Substitutions in a helical minibinder against a bacterial glutathione peroxidase

The chemical problem at this site on a bacterial glutathione peroxidase was how to fit helices against a surface made largely of loops. Several of the loop residues are glycines, which offer exposed backbone but no side chain to grip, and around them lie aromatic rings and a few charged groups.

Target sequence: MKYVFGLITALTMVVSPIFAEKGAVVTTPLNYKTKTLDGKEVDLTSYKGKVVLVVNVASACGYTSQYKGMQNIYEKFNKDGFVVLGVPSNEFGGQEPGTNDEIAKFCKTNYGVTFPVLEKQMVKGANASPLYKHLTSKETNPKSSGDVKWNFTKFLLGKNGEILGRFESGVDLDDASLVGAVEAALKK

Starting binder, 66 residues: QHHHSPEEEAYIIRILKSMVEYYKEYGLDSEEQKQQMLGPMMEKAREFDNEEIMQLAREMERLIRQ

Predicted starting complex, target first:
Amino acid sequence: MKYVFGLITALTMVVSPIFAEKGAVVTTPLNYKTKTLDGKEVDLTSYKGKVVLVVNVASACGYTSQYKGMQNIYEKFNKDGFVVLGVPSNEFGGQEPGTNDEIAKFCKTNYGVTFPVLEKQMVKGANASPLYKHLTSKETNPKSSGDVKWNFTKFLLGKNGEILGRFESGVDLDDASLVGAVEAALKK
Amino acid sequence: QHHHSPEEEAYIIRILKSMVEYYKEYGLDSEEQKQQMLGPMMEKAREFDNEEIMQLAREMERLIRQ
């Protein structure tokens, strides 16, 4: 009975990493290499030391409010060691049909995005990128695992690259809980 | 900006076509997701003042409300 498989502390109050077993290892999704939209290689470990908000996005930059919110929170906290990392995907609603070059041009020209954006990736299922397999796997993110369900799902990473939380698409970037989590992570 | 380039309009039209095609093939699971599709399309229809964009937005509206 006490060796519950879920270690159901993920359900409520008892938040103790002390009981983490090897199979529920707290690691970082930043141990991967990928590319930016312009095709440059990027080692995600270069973001260690910063608080990182990873967001899967779509070029229907017609969701201007969330892109605008991402830019606003990035500008607000960037000098304190915060970065937003955009990850384009066409898997939800067909809202990202463009090439990486088209995505980059459109978002820069129309919305003035200055936070880093990675190359378009798969973010759910068997073909998910290594970054998203790590973010969504029960073994690597036992507290907030599960496939991404829609555009603008957010994962918050602490300064050591540890996964601190997950915020679903309906949580906007000015949400008090999300902003508070960013502030708390920056203080550590 | 006050107005948009022909290239930008063409790209918006391509995105909206992709969204309509997605809905026709897969549908959507929830009313929230349907509104997350329809809302932006209606916004683009107002923003671009373009007949094809308007027709795509109206087509999505009809598909969702059937």

The structures and binding changes described here all came from computation, and none was measured in the lab.

In the starting model, the binder's first helix ran from target Phe106 and Glu102 across Pro97 to the loop containing Gly93, Gly94 and Gln95. Its second helix lay against target Gly62, Tyr63 and Trp150. Below, residues numbered 44 or lower belong to the binder, and those numbered 59 or higher to the target. Each trial was made on, and compared with, the best design so far, called the template.

Trial 1. When it came to Tyr26→Glu + Pro40→Gly, predicted binding improved. Position 26 made no lasting target contact with either side chain. In the second helix, Pro40 had rested on target Gly62, whereas glycine only grazed it. Binder Arg14 gained a hydrogen bond to the Pro97 backbone, while Gln36 lost its bond to Trp150 and Met37 left Gln95. Removing a proline may have relaxed the helix, though the two substitutions were not separated. Both entered the template.

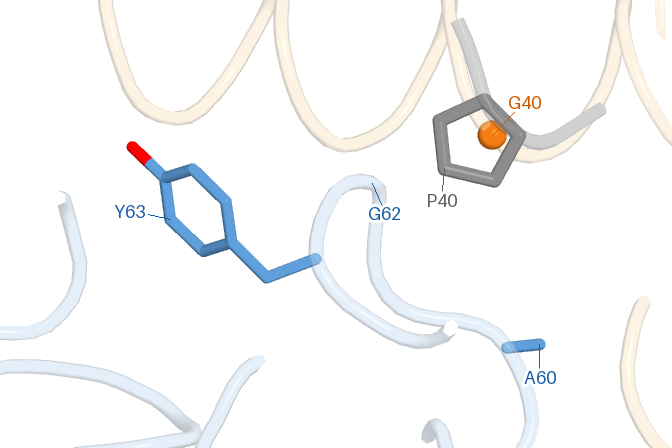
Pro40→Gly beside target Ala60, Gly62 and Tyr63, with the old side chain gray, the new one orange and target residues blue. In every panel, a dashed line is a polar contact in that particular model; the text goes by what most predictions agree on, which may be fewer bonds.

Trial 2. Carrying Glu7→Arg + Ile12→Trp, the design was predicted to be a weaker binder than the template. Glu7 had formed a salt bridge with target Lys105, and arginine put a like charge there instead. Trp12 kept isoleucine's contact with Phe106 and reached Ala60, but binder Tyr11 came away from Gly98 and Phe106, and Glu8 lost its hydrogen bond to Asn110. Repulsion, crowding or both could have been responsible.

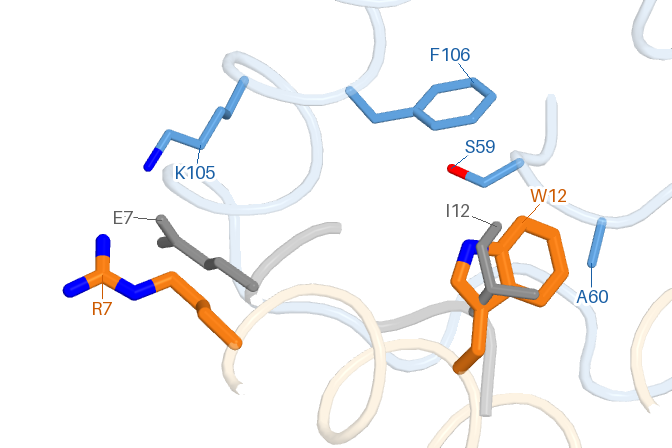
Ile12→Trp and Glu7→Arg with target Ala60, Lys105 and Phe106.

Trial 3. Under Ile15→Ala + Ser18→Ala, modelled binding was worse. Ile15 had covered target Ala60, Gln95 and Pro97, but alanine reached only Pro97. Ala18 lacked the hydroxyl through which serine bonded to the Gly94 backbone, and it also lost contact with Pro97. Hydrogen bonds gained elsewhere, to Ser59, Thr109 and Tyr111, apparently did not make up for trimming the middle of the first helix.

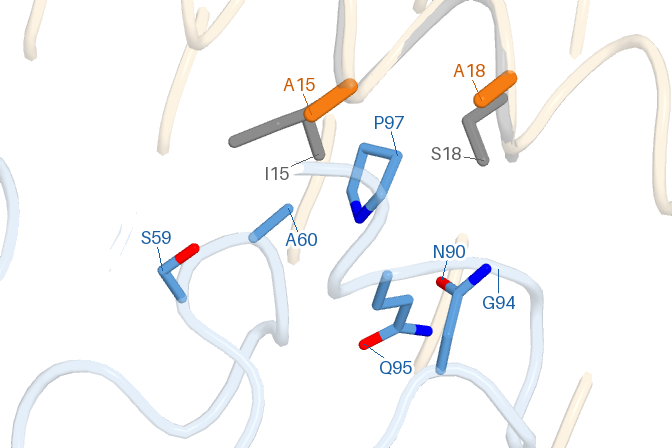
Ile15→Ala and Ser18→Ala with target Ala60, Gly94, Gln95 and Pro97.

Trial 4. With Glu7→Asp + Gly40→Phe, predicted binding declined. Aspartate kept the negative charge but, being shorter, no longer bridged to target Lys105. Phe40 pressed against Cys61, while in the first helix Glu8 and Arg14 lost hydrogen bonds and Ile15 left Gln95. A large ring so near the target loop may have shifted the binder, though the lost salt bridge was an equally possible cause.

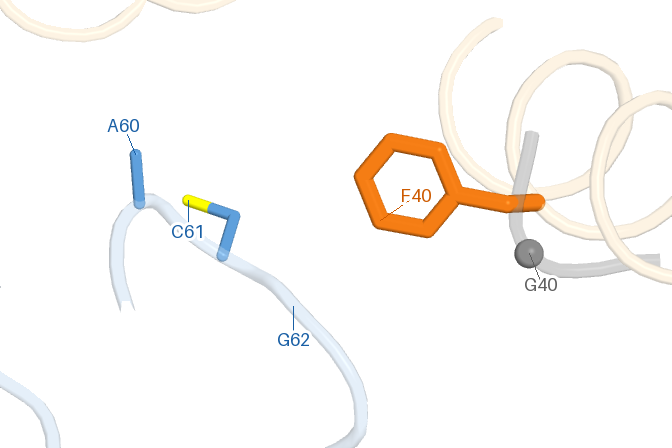
Gly40→Phe with target Ala60, Cys61 and Gly62.

Trial 5. Carrying Gln33→Ile + Gln36→Met, the design was expected to be a far weaker binder than the template. Gln33 had lain against target Trp150, and Gln36 had both touched Tyr63 and hydrogen-bonded to it. The variant could not be placed reliably, so its contacts were unknown. Replacing both amides with nonpolar groups may have removed polar interactions that helped seat the second helix.

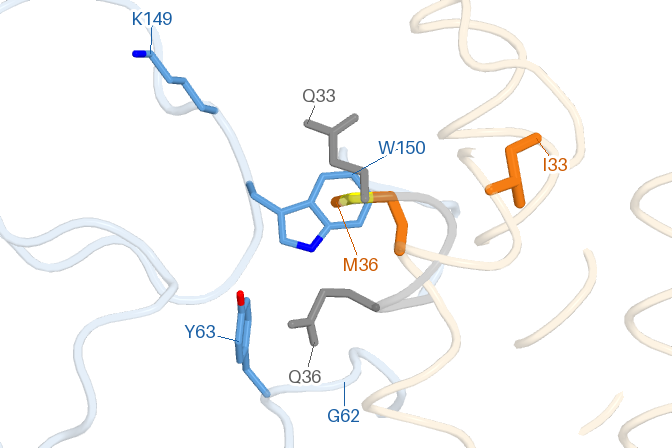
Gln36→Met and Gln33→Ile, with the variant laid onto the earlier design's pose, near target Tyr63 and Trp150.

Trial 6. Under Glu7→Asp + Tyr11→Lys + Glu32→Ser, computed binding was much worse. Tyr11 had spread over target Gly98, Glu102 and Phe106, Glu7 had paired with Lys105, and Glu32 had only brushed Tyr63. Again no trustworthy arrangement emerged. Exchanging a broad ring for a flexible, charged chain was a plausible cause, but it could not be separated from the other changes.

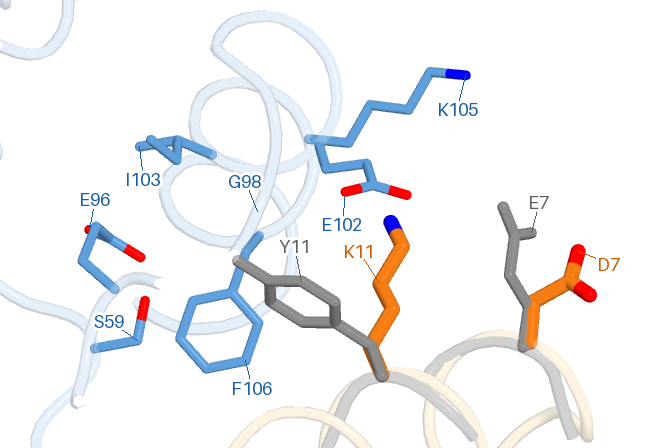
Tyr11→Lys and Glu7→Asp with target Gly98, Glu102, Lys105 and Phe106.

Trial 7. When it came to Tyr22→Ile + Glu32→Arg, predicted binding got worse. Tyr22 had lain over target Gly93 and Gly94 and hydrogen-bonded to the Glu91 backbone. Isoleucine only skimmed this loop, suggesting that a branched side chain covers bare backbone less well than a flat ring. Arg32 made no sustained contact, and binder Arg14 lost its bond to the Pro97 backbone.

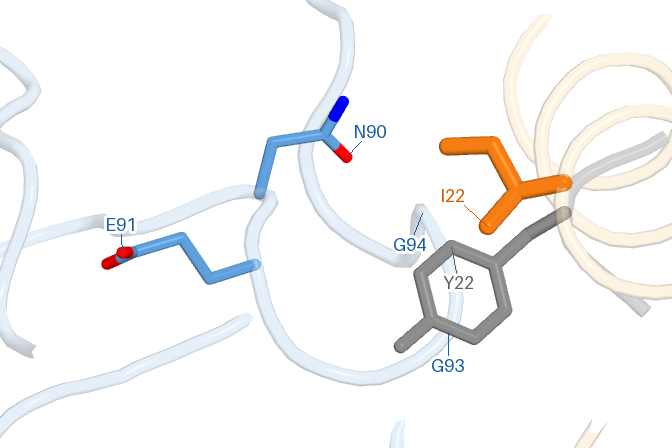
Tyr22→Ile with target Asn90, Glu91, Gly93 and Gly94.

Trial 8. Carrying Tyr11→Phe + Gly39→Asp + Met41→Ala, the design was predicted to be a stronger binder than the template. Phe11 stayed against target Glu102 and Phe106 and exchanged Gly98 for Ser59 and Ile103, so the hydroxyl seemed dispensable. Asp39 and Ala41 lightly touched Gly62 and Ala60, respectively, where their predecessors had made no regular contact. New hydrogen bonds joined Glu8 to Thr109, Gln33 to the Lys149 backbone, and the backbones of Gln36 and Gly62. No single substitution could be credited, and all three were carried forward.

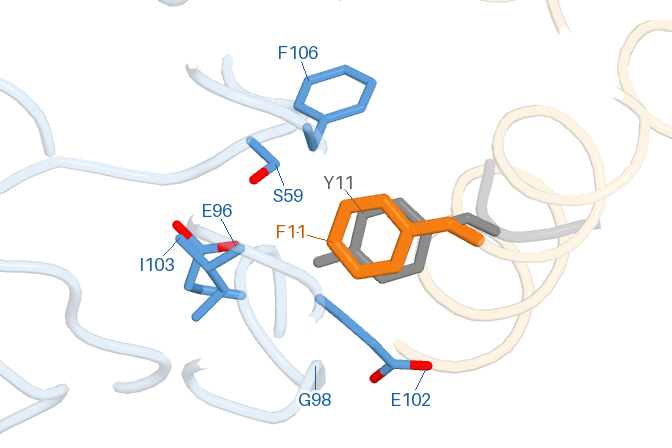
Tyr11→Phe with target Ser59, Gly98, Glu102, Ile103 and Phe106.

Trial 9. Under Ile12→Ala + Met19→Phe + Gln36→Arg, modelled binding was far worse. Ile12 had been only marginally in contact with target Phe106. Met19, however, had rested on Gln95, and Gln36 had fitted against Tyr63 and Trp150 while bonding to Gly62 through its backbone. The variant's position was too uncertain to interpret, though bulkier residues at 19 and 36 may have been hard to accommodate.

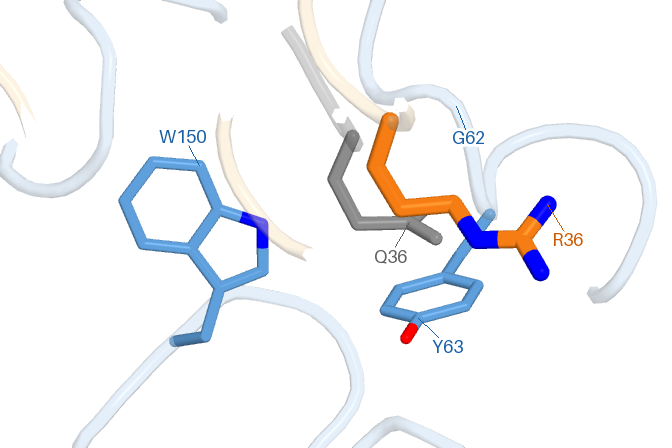
Gln36→Arg with target Gly62, Tyr63 and Trp150.

Trial 10. With Leu28→Ile + Glu32→Arg + Gln36→Met, predicted binding fell. Ile28, in the binder's connecting loop, kept the contact with target Trp150, and Arg32 formed a hydrogen bond to Tyr63. Met36 touched Gly62 and Tyr63 but lost Trp150 and the backbone bond to Gly62. Binder Glu43 gained a bond to Thr64 as Lys44 lost one to the Ser59 backbone. The second helix seemed to sit less well, possibly because of the methionine.

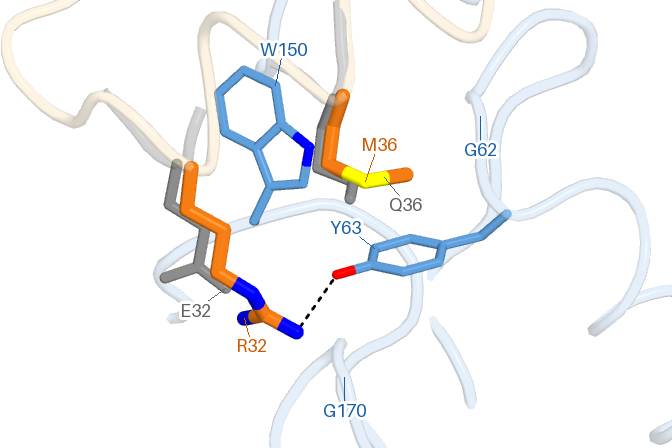
Gln36→Met and Glu32→Arg with target Gly62, Tyr63 and Trp150.

Trial 11. Carrying Ile12→Thr + Tyr22→His, the design was predicted to bind more strongly than the template. His22 lay over target Gly93 and Gly94 as tyrosine had, consistent with this loop suiting a flat ring. Thr12 gave up a marginal contact with Phe106. Binder Phe11 moved from Ile103 back to Gly98, and Glu8 lost its bonds to Thr109 and Asn110. These contacts did not explain the gain. Both substitutions joined the template.

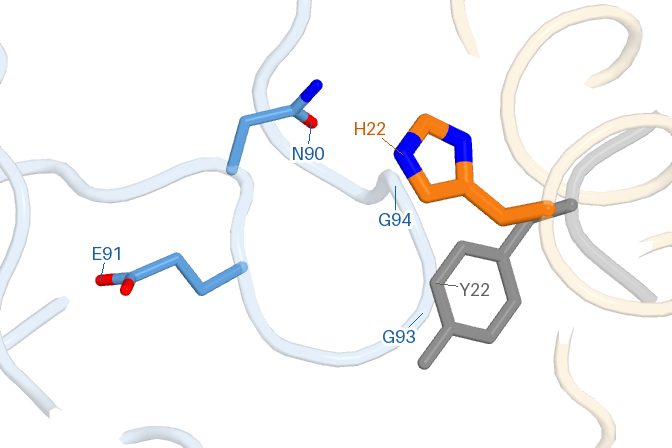
Tyr22→His with target Asn90, Glu91, Gly93 and Gly94.

Trial 12. Under Arg14→Met + Gln36→Arg, computed binding was much worse. Met14 touched target Pro97 and Gly98 but could not replace arginine's salt bridge to Glu102. Gln36 had nestled among Gly62, Tyr63 and Trp150, with hydrogen bonds to the Gly62 and Tyr63 backbone, whereas Arg36 merely leaned on Tyr63. Binder Lys44 also lost hold of Ser59 and Ala60. Each helix thus appeared to have lost a polar anchor.

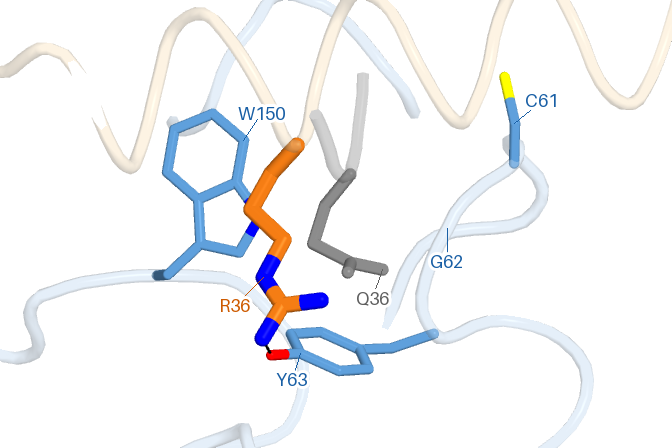
Gln36→Arg with target Cys61, Gly62, Tyr63 and Trp150.

Trial 13. When it came to Arg14→Lys + Gly40→Asp, predicted binding dropped sharply. Lys14 preserved the salt bridge to target Glu102 and touched Pro97. Asp40 met Cys61 and hydrogen-bonded to Gln95 and the Gly62 backbone. However, binder Gln36 lost its backbone bond and close fit to Gly62, and Glu32 lost its bond to Tyr63. Despite its new bonds, a carboxylate in this tight space may have been costly to bury and displaced nearby contacts.

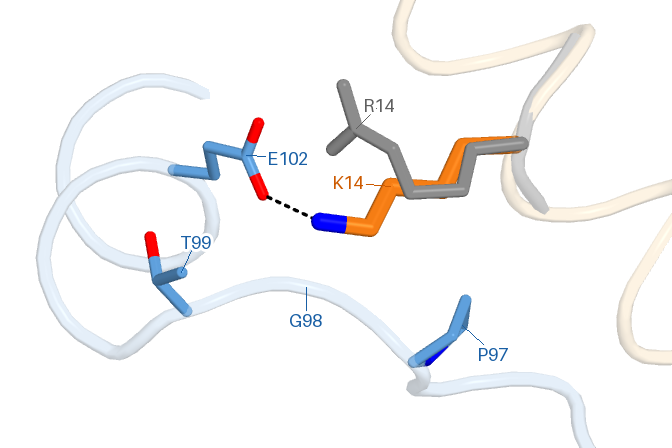
Arg14→Lys with target Pro97, Gly98 and Glu102.

Trial 14. Carrying Glu32→Pro + Met37→Arg, the design was expected to be a much weaker binder than the template, and it shifted on the target. Pro32 lay against Trp150 in place of glutamate's hydrogen bond to Tyr63. Arg37 bonded to the Ala60 backbone, whereas methionine had rested on Gly93. Binder Glu31 picked up Gln95 and Trp150, but Ile15, Leu28 and Gln33 each lost a contact. Either a helical proline or a long charged chain at the interface could have forced the move.

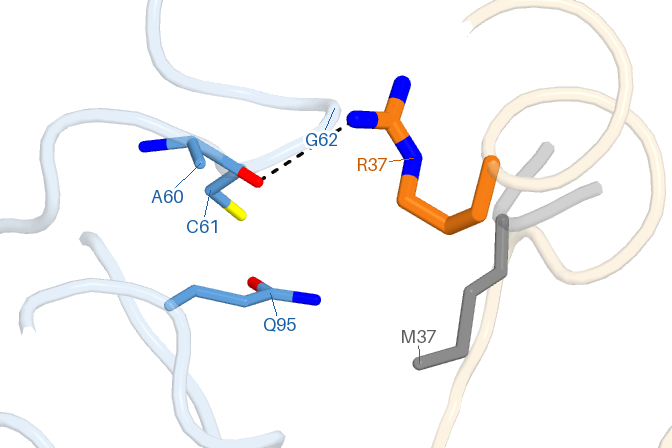
Met37→Arg, with the old binder laid onto the new pose, near target Ala60, Gly62 and Gln95.

Trial 15. Under Arg14→Lys + Leu28→Ala, modelled binding was essentially unaffected, and the template was kept. Lys14 again paired with target Glu102. Ala28 no longer reached Trp150, but binder Met37 came into contact with that ring and may have compensated. Since lysine was tolerated here, Gly40→Asp became the likelier cause of the drop in trial 13.

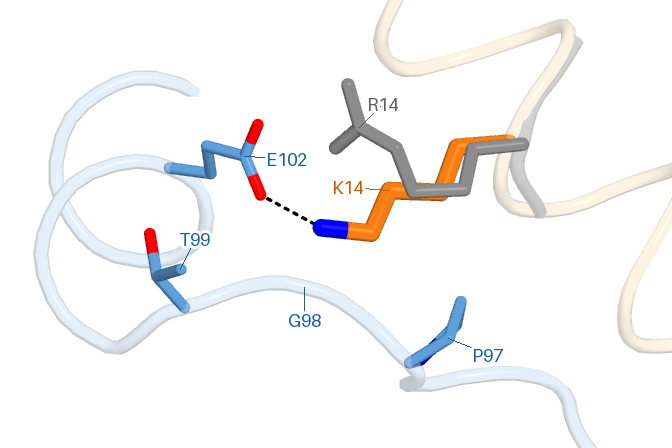
Arg14→Lys beside target Pro97, Thr99 and Glu102.

Trial 16. With Glu21→Lys + Lys24→Leu + Met37→Val, predicted binding stayed about where it was. Positions 21 and 24 did not engage the target before or after. Val37 touched Trp150 instead of methionine's partner, Gly93, suggesting that a smaller nonpolar residue could also serve there. The substitutions were not carried forward.

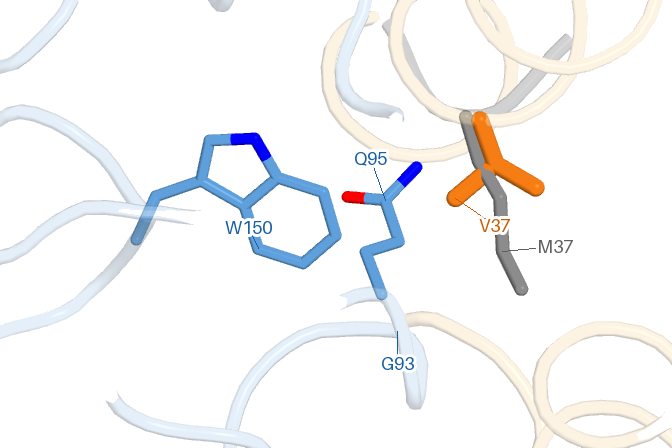
Met37→Val with target Gly93, Gln95 and Trp150.

Trial 17. Carrying Ile15→Leu + Met19→Asn, the design was predicted to be a far weaker binder than the template. Leu15 kept target Pro97 but exchanged Gln95 for Ser59 and Ala60. Asn19 also left Gln95, hydrogen-bonding instead to the backbone of Gly93 and Gly94. Binder Phe11 lost Gly98, and Lys44 lost Ala60. The new polar bonds apparently did not replace the nonpolar cover over Gln95.

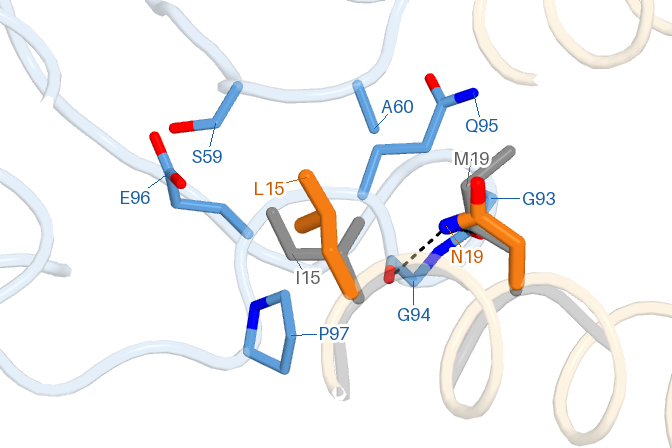
Ile15→Leu and Met19→Asn with target Ala60, Gly93, Gly94, Gln95 and Pro97.

The best design overall was that of trial 11, carrying Tyr11→Phe + Ile12→Thr + Tyr22→His + Tyr26→Glu + Gly39→Asp + Pro40→Gly + Met41→Ala. It was predicted to bind far better than the starting design, and its interface was modelled with confidence.

Final binder: QHHHSPEEEAFTIRILKSMVEHYKEEGLDSEEQKQQMLDGAMEKAREFDNEEIMQLAREMERLIRQ

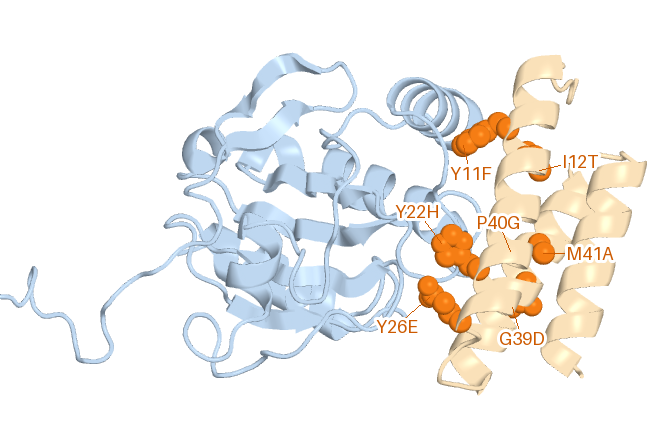
The whole final complex, with the target pale blue, the binder pale orange and the side chains that differ from the start as orange spheres.

Because substitutions always came in groups, the preferences at single positions remained inferences. On the binder's first helix, the predictions favored an aromatic ring at 11 against target Gly98, Glu102 and Phe106, and a positive charge at 14, arginine or lysine, for Glu102. They favored nonpolar Ile15 and Met19 over the Gln95–Pro97 stretch, a Ser18 hydroxyl for the Gly94 backbone, and a flat ring at 22 over Gly93 and Gly94.

On the second helix, they favored Gln36 among target Gly62, Tyr63 and Trp150, since every variant that replaced it fared worse. Glu32 bonding to Tyr63, Gln33 at Lys149 and Trp150, and Lys44 at Ser59 and Ala60 supported it. Position 37 suited a nonpolar residue, and position 40 suited glycine. Positions 21, 24 and 28 appeared tolerant.

The predictions argued against bulk or charge at 40, tryptophan at 12, positive charge facing target Lys105, and proline or arginine in place of Glu32 or Met37. New hydrogen bonds were a poor guide when they came at the cost of the existing fit against the target's loops.